# Nanobody variants against MoaE from Ferroplasmaceae

The target is MoaE, a molybdenum cofactor biosynthesis protein from Ferroplasmaceae, and the binder is a nanobody. All structures and binding effects described here are computed, and would need experiments to confirm them.

Target sequence: MIKIQNDPINIEDIQREIKDDYSGADVIFLGTVRKTDESKKNIKALYYESYDAMAEKSINKIIDDAKKMYDINKVCVIQRKGYVRLNEISIGIGVSSFHRKDAFMACEYIIDKIKELPPIWKKDIYDDGTEEWKSEL

Starting nanobody: ELQLVESGGGLVQAGGSLTVSCAASGFTSSKDWAGWSRQAPGKERELVAAINRLDLEVYADTVKGRFTISRDNAKNTLYLQMNSLKPEDTAMYYCAKFVLRDGRLRDYWGQGTQVTVSG

The predicted pose of the binder on its target:
Amino acid sequence: MIKIQNDPINIEDIQREIKDDYSGADVIFLGTVRKTDESKKNIKALYYESYDAMAEKSINKIIDDAKKMYDINKVCVIQRKGYVRLNEISIGIGVSSFHRKDAFMACEYIIDKIKELPPIWKKDIYDDGTEEWKSEL
Amino acid sequence: ELQLVESGGGLVQAGGSLTVSCAASGFTSSKDWAGWSRQAPGKERELVAAINRLDLEVYADTVKGRFTISRDNAKNTLYLQMNSLKPEDTAMYYCAKFVLRDGRLRDYWGQGTQVTVSG
């Protein structure tokens, strides 16, 4: 399942989507909004923008490639769009697999590619009222 | 400013092949995408294929396996190779670029090139 949504991410939805009778391992990655970044400014929120249809198809391609490289069963990706506040989840990725090593490796591959490839952009919103679009996620 | 000029459309028999091309400015970031959409009479415009600076390709399910997107950065040209054409592929084909520019999400479109599949 791939979703780009304005609503908060619920971890239990990810767990439900990757539940699989033939899997002995579930790996869940949560990207969360932290207080500061490399700029040393305090982050109030993130803002995500995307071309949703292309983003979903590009994430699907990333998942398909991960399935060719790793022995995994189900994948769930939920990406936030719009405002994401401090400590909220910005992205959730779930991977289920027969053995844990494949789930870990596929999950890392998927998040790394999602930060690089899809038409999804992130703006940092700082406590001082300034904003900055980032060149990468 | 981005300028998008499509060419290569025409009439082709069902089962045939055709390549359309688009003269387009190069990419400015890895997040920039370029692609093809199409619009048949009485239908909404739909994404056909897109490619980014890092050559990740995406396709609509209706064309997967038959169409291939590619680009030539030296010529600033985007291509769509269309094989095994069907009458349902008849549409105006638009080249597009999708970028974040001046803090705003922007899409740029060409005027389109007509592809007509008979038979």
């Amino acid at each position: 399942m791939i979703k780009i949504q304005n609503d908060p991410i619920n971890i239990e939805d990810i767990q439900r989507e990757i539940k699989d009778d033939y899997s002995g391992a579930d790996v869940i990655f949560l990207g969360t909004v932290r207080k500061t970044d490399e700029s040393k400014k305090n982050i109030k929120a993130l803002y995500y923008e995307s071309y949703d249809a292309m983003a979903e198809k590009s994430i699907n391609k990333i998942i398909d490639d991960a399935k060719k490289m790793y022995d995994i069963n189900k994948v769930c990706v939920i990406q936030r769009k719009g405002y994401v506040r401090l400590n909220e989840i910005s992205i959730g990725i779930g991977v289920s697999s027969f053995h844990r090593k494949d789930a870990f490796m596929a999950c890392e591959y998927i998040i790394d590619k999602i930060k690089e490839l899809p038409p999804i952009w992130k703006k940092d919103i700082y406590d001082d009222g300034t904003e900055e679009w980032k060149s990468e996620l | 400013e981005l300028q998008l000029v499509e060419s290569g459309g025409g009439l082709v028999q069902a089962g045939g092949s055709l390549t359309v091309s688009c003269a387009a400015s190069g990419f400015t970031s890895s997040k920039d995408w370029a692609g093809w959409s199409r619009q048949a009479p009485g239908k909404e415009r739909e994404l056909v294929a897109a490619i980014n600076r890092l050559d990740l390709e995406v396709y609509a399910d209706t064309v997967k396996g038959r169409f291939t997107i590619s680009r030539d950065n030296a010529k600033n040209t985007l291509y769509l190779q269309m094989n095994s054409l069907k009458p349902e592929d008849t549409a105006m084909y638009y080249c597009a670029k999708f970028v974040l520019r001046d803090g705003r999400l922007r899409d740029y479109w060409g005027q389109g090139t007509q592809v007509t599949v008979s038979g």

Residues are numbered sequentially along each chain, without an antibody numbering scheme. In the starting design, CDR2 lies against the target's helices: its Leu54, Leu56 and Val58 together cover target Lys57, Ser58, Lys61, Glu116 and Leu117, while its Asn52 hydrogen-bonds to the backbone of target Leu117. CDR1 adds bonds to the target's main chain through Lys31 and Trp33, and framework Leu47 rests on target Met54.

CDR3 covers the neighboring strands and the region around target Tyr51. Its Phe98, Leu100 and Leu105 meet a surface that includes target Tyr51, Trp121 and Trp133, and its Gly103, Arg106 and Asp107 contribute backbone hydrogen bonds. Each mutant is made from the running best and compared with it.

## 1. L105Q

Leu105 in CDR3 lies against target Glu49, Ser50, Tyr51 and Trp121. With glutamine in its place, predicted affinity decreases, and the starting design remains the running best. The mutant cannot be placed reliably on the target, so its contacts are unknown. A polar amide is probably a poor substitute for leucine beside two aromatic rings.

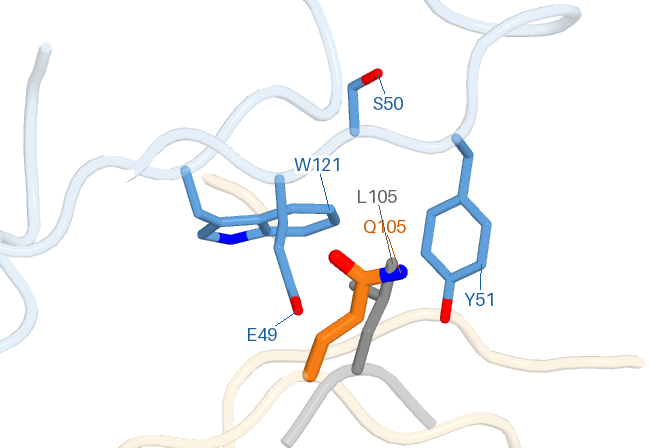
The L105Q swap, with the old side chain in gray, the new one in orange, and target Glu49, Ser50, Tyr51 and Trp121 in blue. Dashes in these pictures mark polar contacts in a single prediction; the text follows the consensus of the predictions, so the two can differ.

## 2. N52W

Tryptophan replaces Asn52, the CDR2 residue bonded to the backbone of target Leu117. The mutant scores far below the running best and is dropped. No trustworthy binding geometry emerges, but a bulky indole would plausibly both disrupt that hydrogen bond and crowd its surroundings.

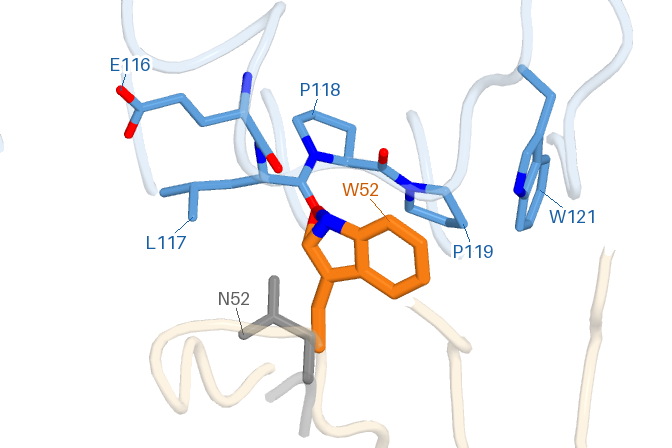
N52W beside target Glu116, Leu117, Pro118, Pro119 and Trp121.

## 3. L56F

Leu56 in CDR2 sits against target Ser58, Lys61 and Leu117. Swapping it for phenylalanine makes the modelled interaction much stronger, and this mutant becomes the running best. The ring keeps those partners and also reaches target Ile62, while binder Asp107 settles against target Tyr51. The larger side chain likely fills a hydrophobic space between the helices that leucine leaves partly empty.

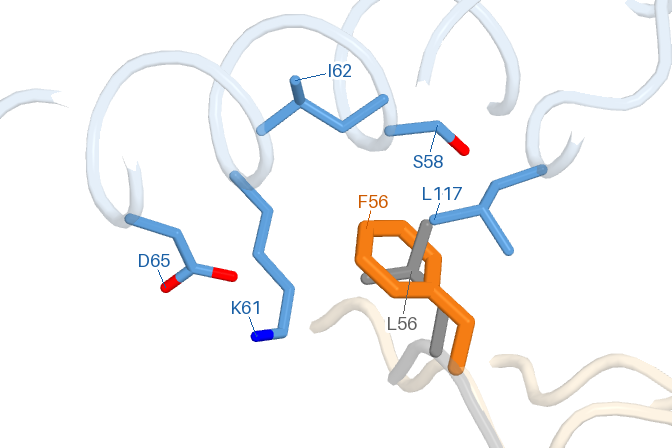
L56F among target Ser58, Lys61, Ile62, Asp65 and Leu117.

## 4. R106V

Arg106 in CDR3 hydrogen-bonds to target Tyr51 through its own backbone. A valine here is predicted to weaken binding, so arginine stays. The valine holds no lasting contact with the target. Although any residue has a backbone to offer, a beta-branched side chain may shift the loop enough to spoil the bond.

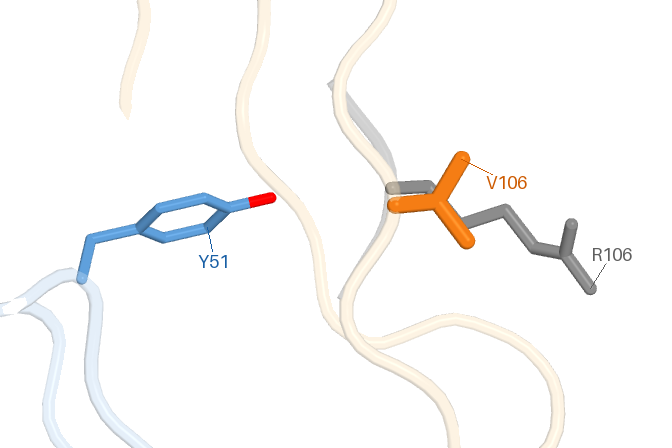
R106V shown with target Tyr51.

## 5. F98Q

This swap puts glutamine in place of CDR3 Phe98, which leans on target Tyr51 and Met54. Predicted affinity decreases sharply, and phenylalanine is retained. Glutamine still touches both partners, but binder Arg106 loses its backbone bond to Tyr51. New contacts from binder Ala50 to target Met54 and binder Val58 to target Lys61 do not compensate. The patch seems to need a broad nonpolar face.

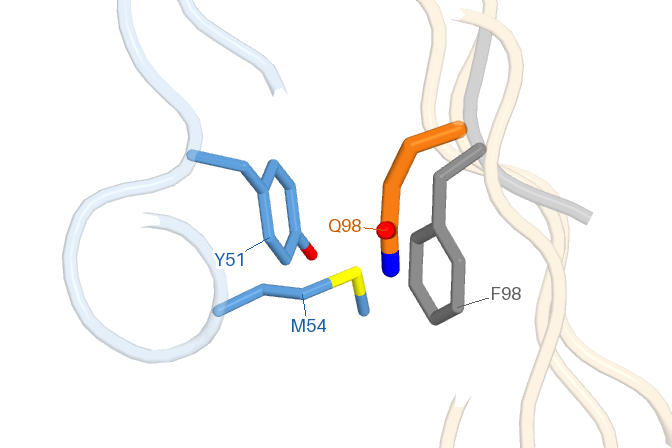
F98Q next to target Tyr51 and Met54.

## 6. W33Y

In the running best, Trp33 of CDR1 contacts target Met54, Pro118 and Pro119 and bonds to the backbone of target Leu117. The tyrosine mutant scores about level and is not carried forward. Tyrosine preserves all of this and adds a hydrogen bond to target Ser58. Binder Ala50, Val99 and Leu105 also gain contacts with target Met54, Tyr51 and Ser50, respectively. Either aromatic appears to serve, and the contacts do not explain why the additions bring no benefit.

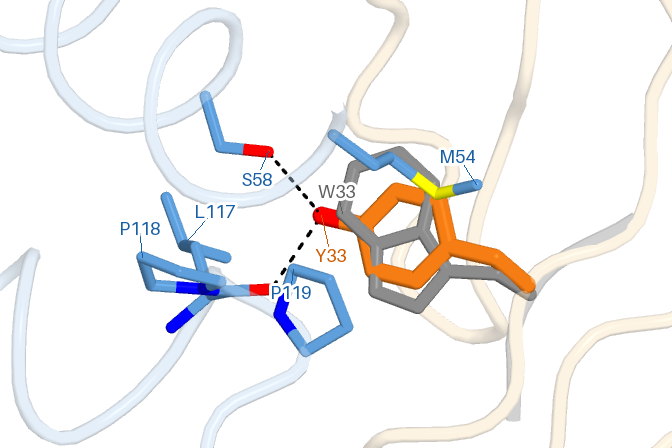
W33Y with target Met54, Ser58, Leu117, Pro118 and Pro119.

## 7. E57Q

Glu57 in CDR2 only grazes target Lys61, and glutamine removes its charge while keeping its size. Predicted affinity is essentially unchanged, so the running best stands. Glutamine is just as peripheral, which suggests that the negative charge contributes little.

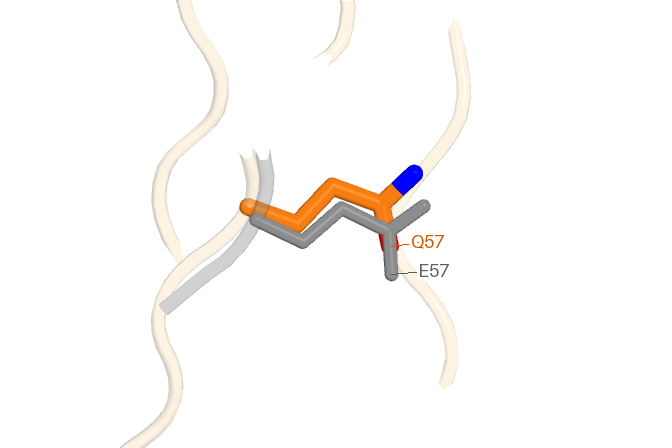
E57Q, with no target residue near enough to be drawn.

## 8. E57A

Here the same Glu57, at the fringe of target Lys61, is cut back to alanine. The mutant scores above the running best and takes its place. Alanine itself hardly meets the target, but in CDR3 the Val99 backbone and Asp107 gain hydrogen bonds to target Tyr51. Since glutamine makes no difference, the small size probably matters more than the lost charge, perhaps by letting the nanobody seat differently.

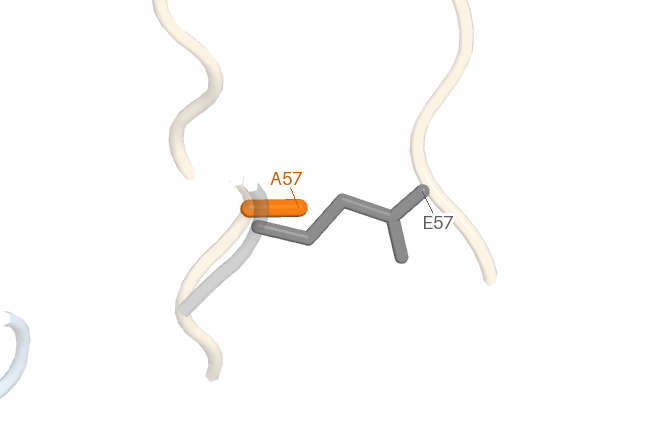
E57A, with no target residue within drawing range.

## 9. D107F

Asp107 in CDR3 now both rests against target Tyr51 and hydrogen-bonds to it. With phenylalanine there, the nanobody is far less likely to bind, by the model, and the swap is discarded. The ring finds no stable partner, and binder Val99 and Arg106 lose their backbone bonds to Tyr51. Its bulk may push this part of the loop out of position.

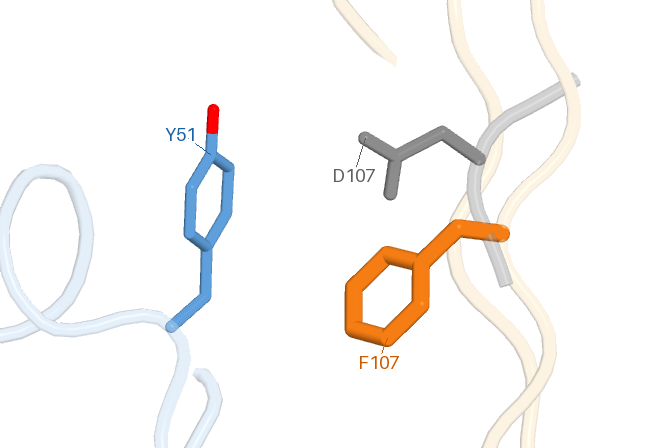
D107F and target Tyr51.

## 10. L100D

Aspartate replaces CDR3 Leu100, which lies across target Trp121 and Trp133. The modelled interaction gets much weaker, so leucine stays. Aspartate only brushes the tryptophans, and binder Val99 loses its bond to target Tyr51, although binder Gly103 gains a backbone bond to Trp133. A short, charged side chain is presumably ill suited to covering two indole rings.

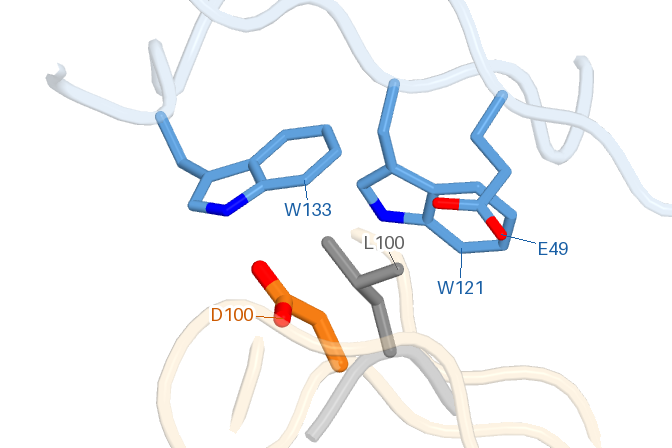
L100D near target Glu49, Trp121 and Trp133.

## 11. L54R

Leu54 in CDR2 touches target Glu116 and Leu117. Changing it to arginine leaves predicted binding about where it was, and the swap is not kept. Arginine maintains both contacts and forms a salt bridge with Glu116. The attraction may do little more than repay the cost of drawing the charges away from water.

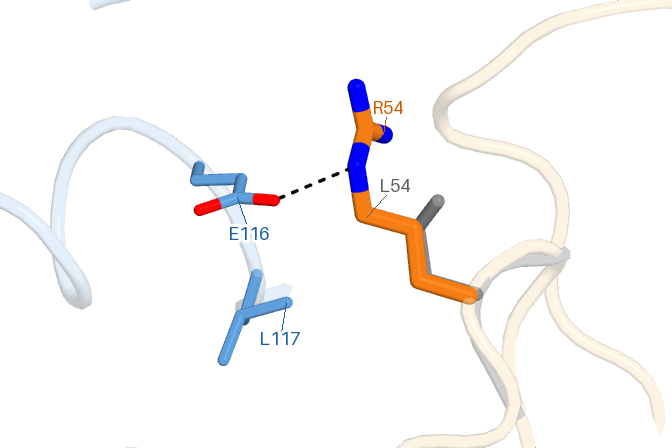
L54R alongside target Glu116 and Leu117.

## 12. A50R

Ala50 in CDR2, which makes only marginal contact with target Met54, becomes arginine. This is predicted to weaken binding greatly, and alanine remains. The modelled complex is too uncertain to read contacts from. Most likely there is no room at this spot for a long, charged side chain.

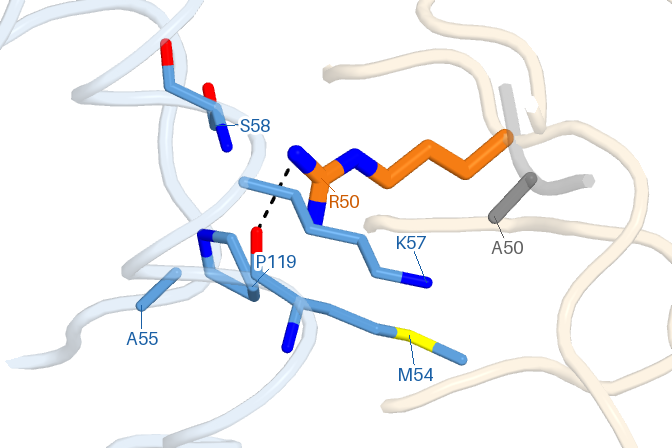
A50R with target Met54, Ala55, Lys57, Ser58 and Pro119.

## 13. V58I

Val58 in CDR2 rests on target Lys57 and Ser58, and isoleucine extends it by one carbon. Predicted affinity increases, making this the running best. Isoleucine keeps both contacts and reaches target Met54, while framework Asp61 gains a salt bridge with target Lys57. A fuller fit against the helix is the likely reason, possibly helped by the ion pair.

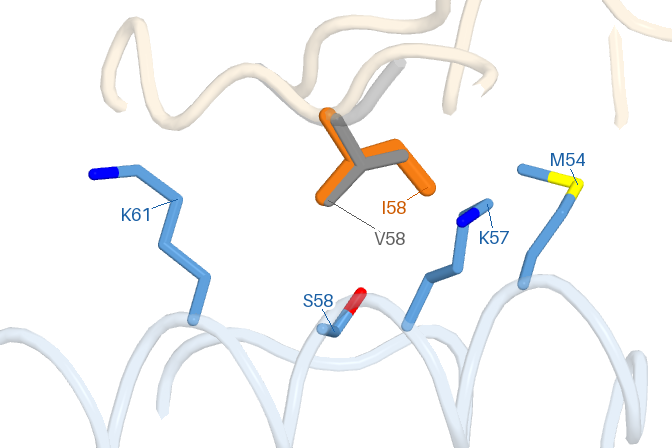
V58I against target Met54, Lys57, Ser58 and Lys61.

## 14. D107V

Valine takes the place of binder Asp107, which touches and hydrogen-bonds to target Tyr51. The modelled interaction is about as strong as before, and aspartate is retained. Valine loses the bond but stays against Tyr51, and binder Leu105 picks up target Ser50. Taken with D107F, this suggests that compact size matters more here than charge or that particular bond.

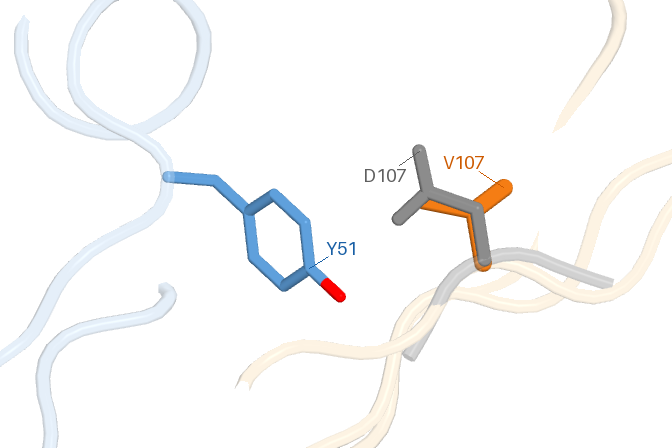
D107V beside target Tyr51.

## 15. K31E

Lys31 in CDR1 bonds to the backbone of target Lys115, Pro118 and Ile120 and lies along target Trp121. Reversing its charge with glutamate has no clear effect on predicted affinity, so the running best keeps lysine. Glutamate makes no persistent contact with the target. The contacts do not explain why losing so much costs so little.

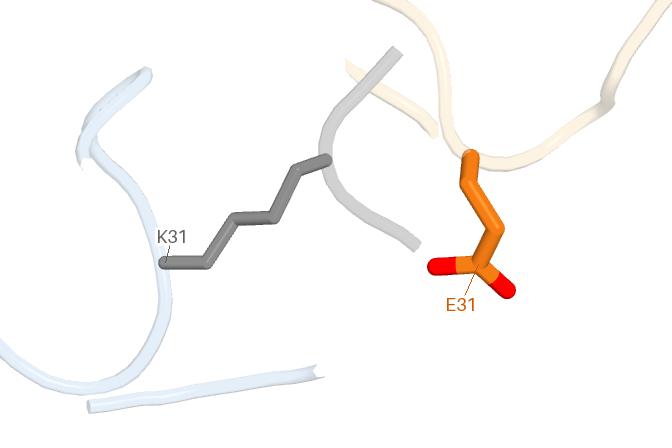
K31E, with the old binder laid onto the new pose and no target residue close enough to be drawn.

## 16. L54F

Binder Leu54, in contact with target Glu116 and Leu117, is swapped for phenylalanine. The mutant scores on a par with the running best and is set aside. The ring meets the same partners, and binder Trp33 gains a bond to the backbone of target Leu117. With leucine, arginine and phenylalanine all faring alike, this looks like a tolerant edge position.

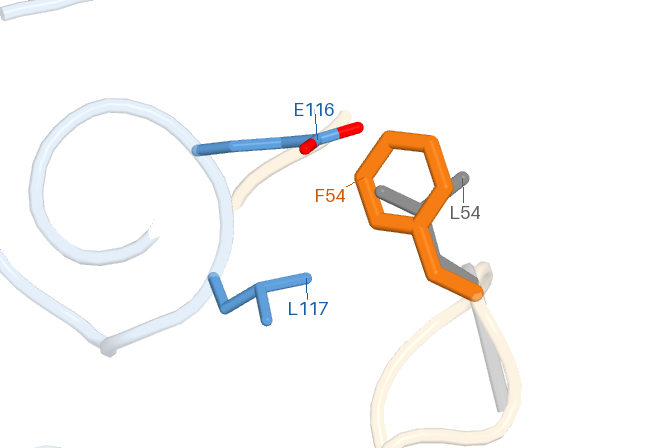
L54F with target Glu116 and Leu117.

## 17. I58L

Binder Ile58 contacts target Met54, Lys57 and Ser58, and leucine moves its branch point outward. Predicted binding holds steady, and isoleucine stays. Leucine keeps these contacts and adds target Lys61. Both isomers reach Met54, which may be what sets them apart from valine.

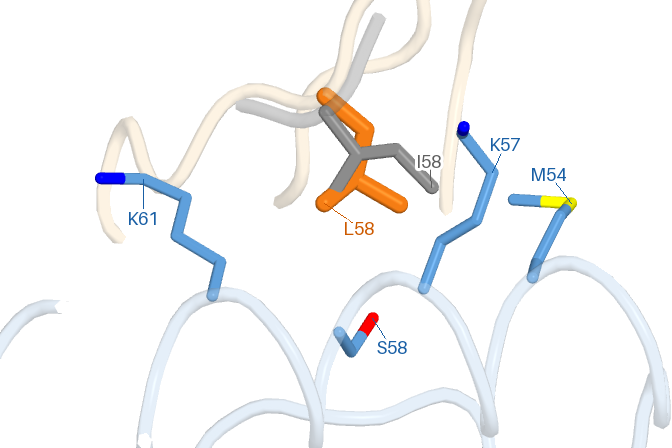
I58L among target Met54, Lys57, Ser58 and Lys61.

## The best design and what the target favors

The best design of the series carries L56F, E57A and V58I, three consecutive swaps in CDR2, and its predicted binding is far stronger than that of the start.

Final nanobody: ELQLVESGGGLVQAGGSLTVSCAASGFTSSKDWAGWSRQAPGKERELVAAINRLDFAIYADTVKGRFTISRDNAKNTLYLQMNSLKPEDTAMYYCAKFVLRDGRLRDYWGQGTQVTVSG

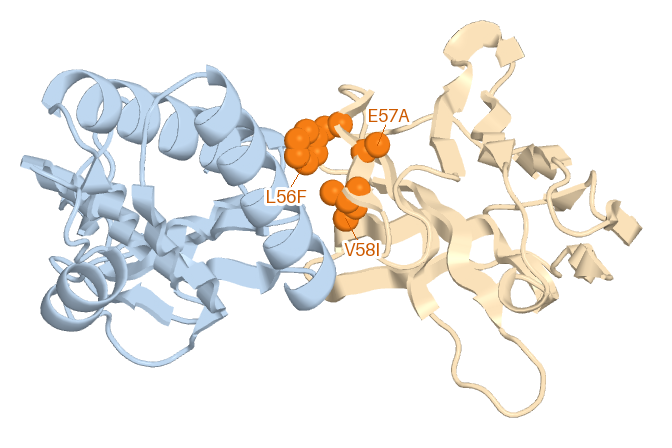
The whole final complex, with the target in pale blue, the binder in pale orange, and the side chains that differ from the start as orange spheres.

Along the target's helices, the predictions favor well-fitted hydrophobic side chains: phenylalanine at binder position 56, reaching target Ile62 and Leu117, and isoleucine or leucine at 58, reaching target Met54. Between them, alanine at 57 is preferred to glutamate or glutamine. Binder Ala50 and Asn52 are best left small, as the bulky replacement tried at each is heavily penalized, while position 33 accepts tryptophan or tyrosine.

In CDR3, the predictions favor nonpolar Phe98, Leu100 and Leu105 over target Tyr51, Met54, Trp121 and Trp133. They also favor a loop that keeps its backbone bonds to target Tyr51, with arginine rather than valine at binder position 106 and a compact residue such as aspartate or valine at 107.

Binder positions 31 and 54 tolerate the swaps tried, and an extra salt bridge or hydrogen bond does not by itself promise higher predicted affinity. The changes to avoid, by the model, are polar or charged groups in place of the hydrophobic CDR3 contacts, and large side chains at binder positions 50, 52 and 107.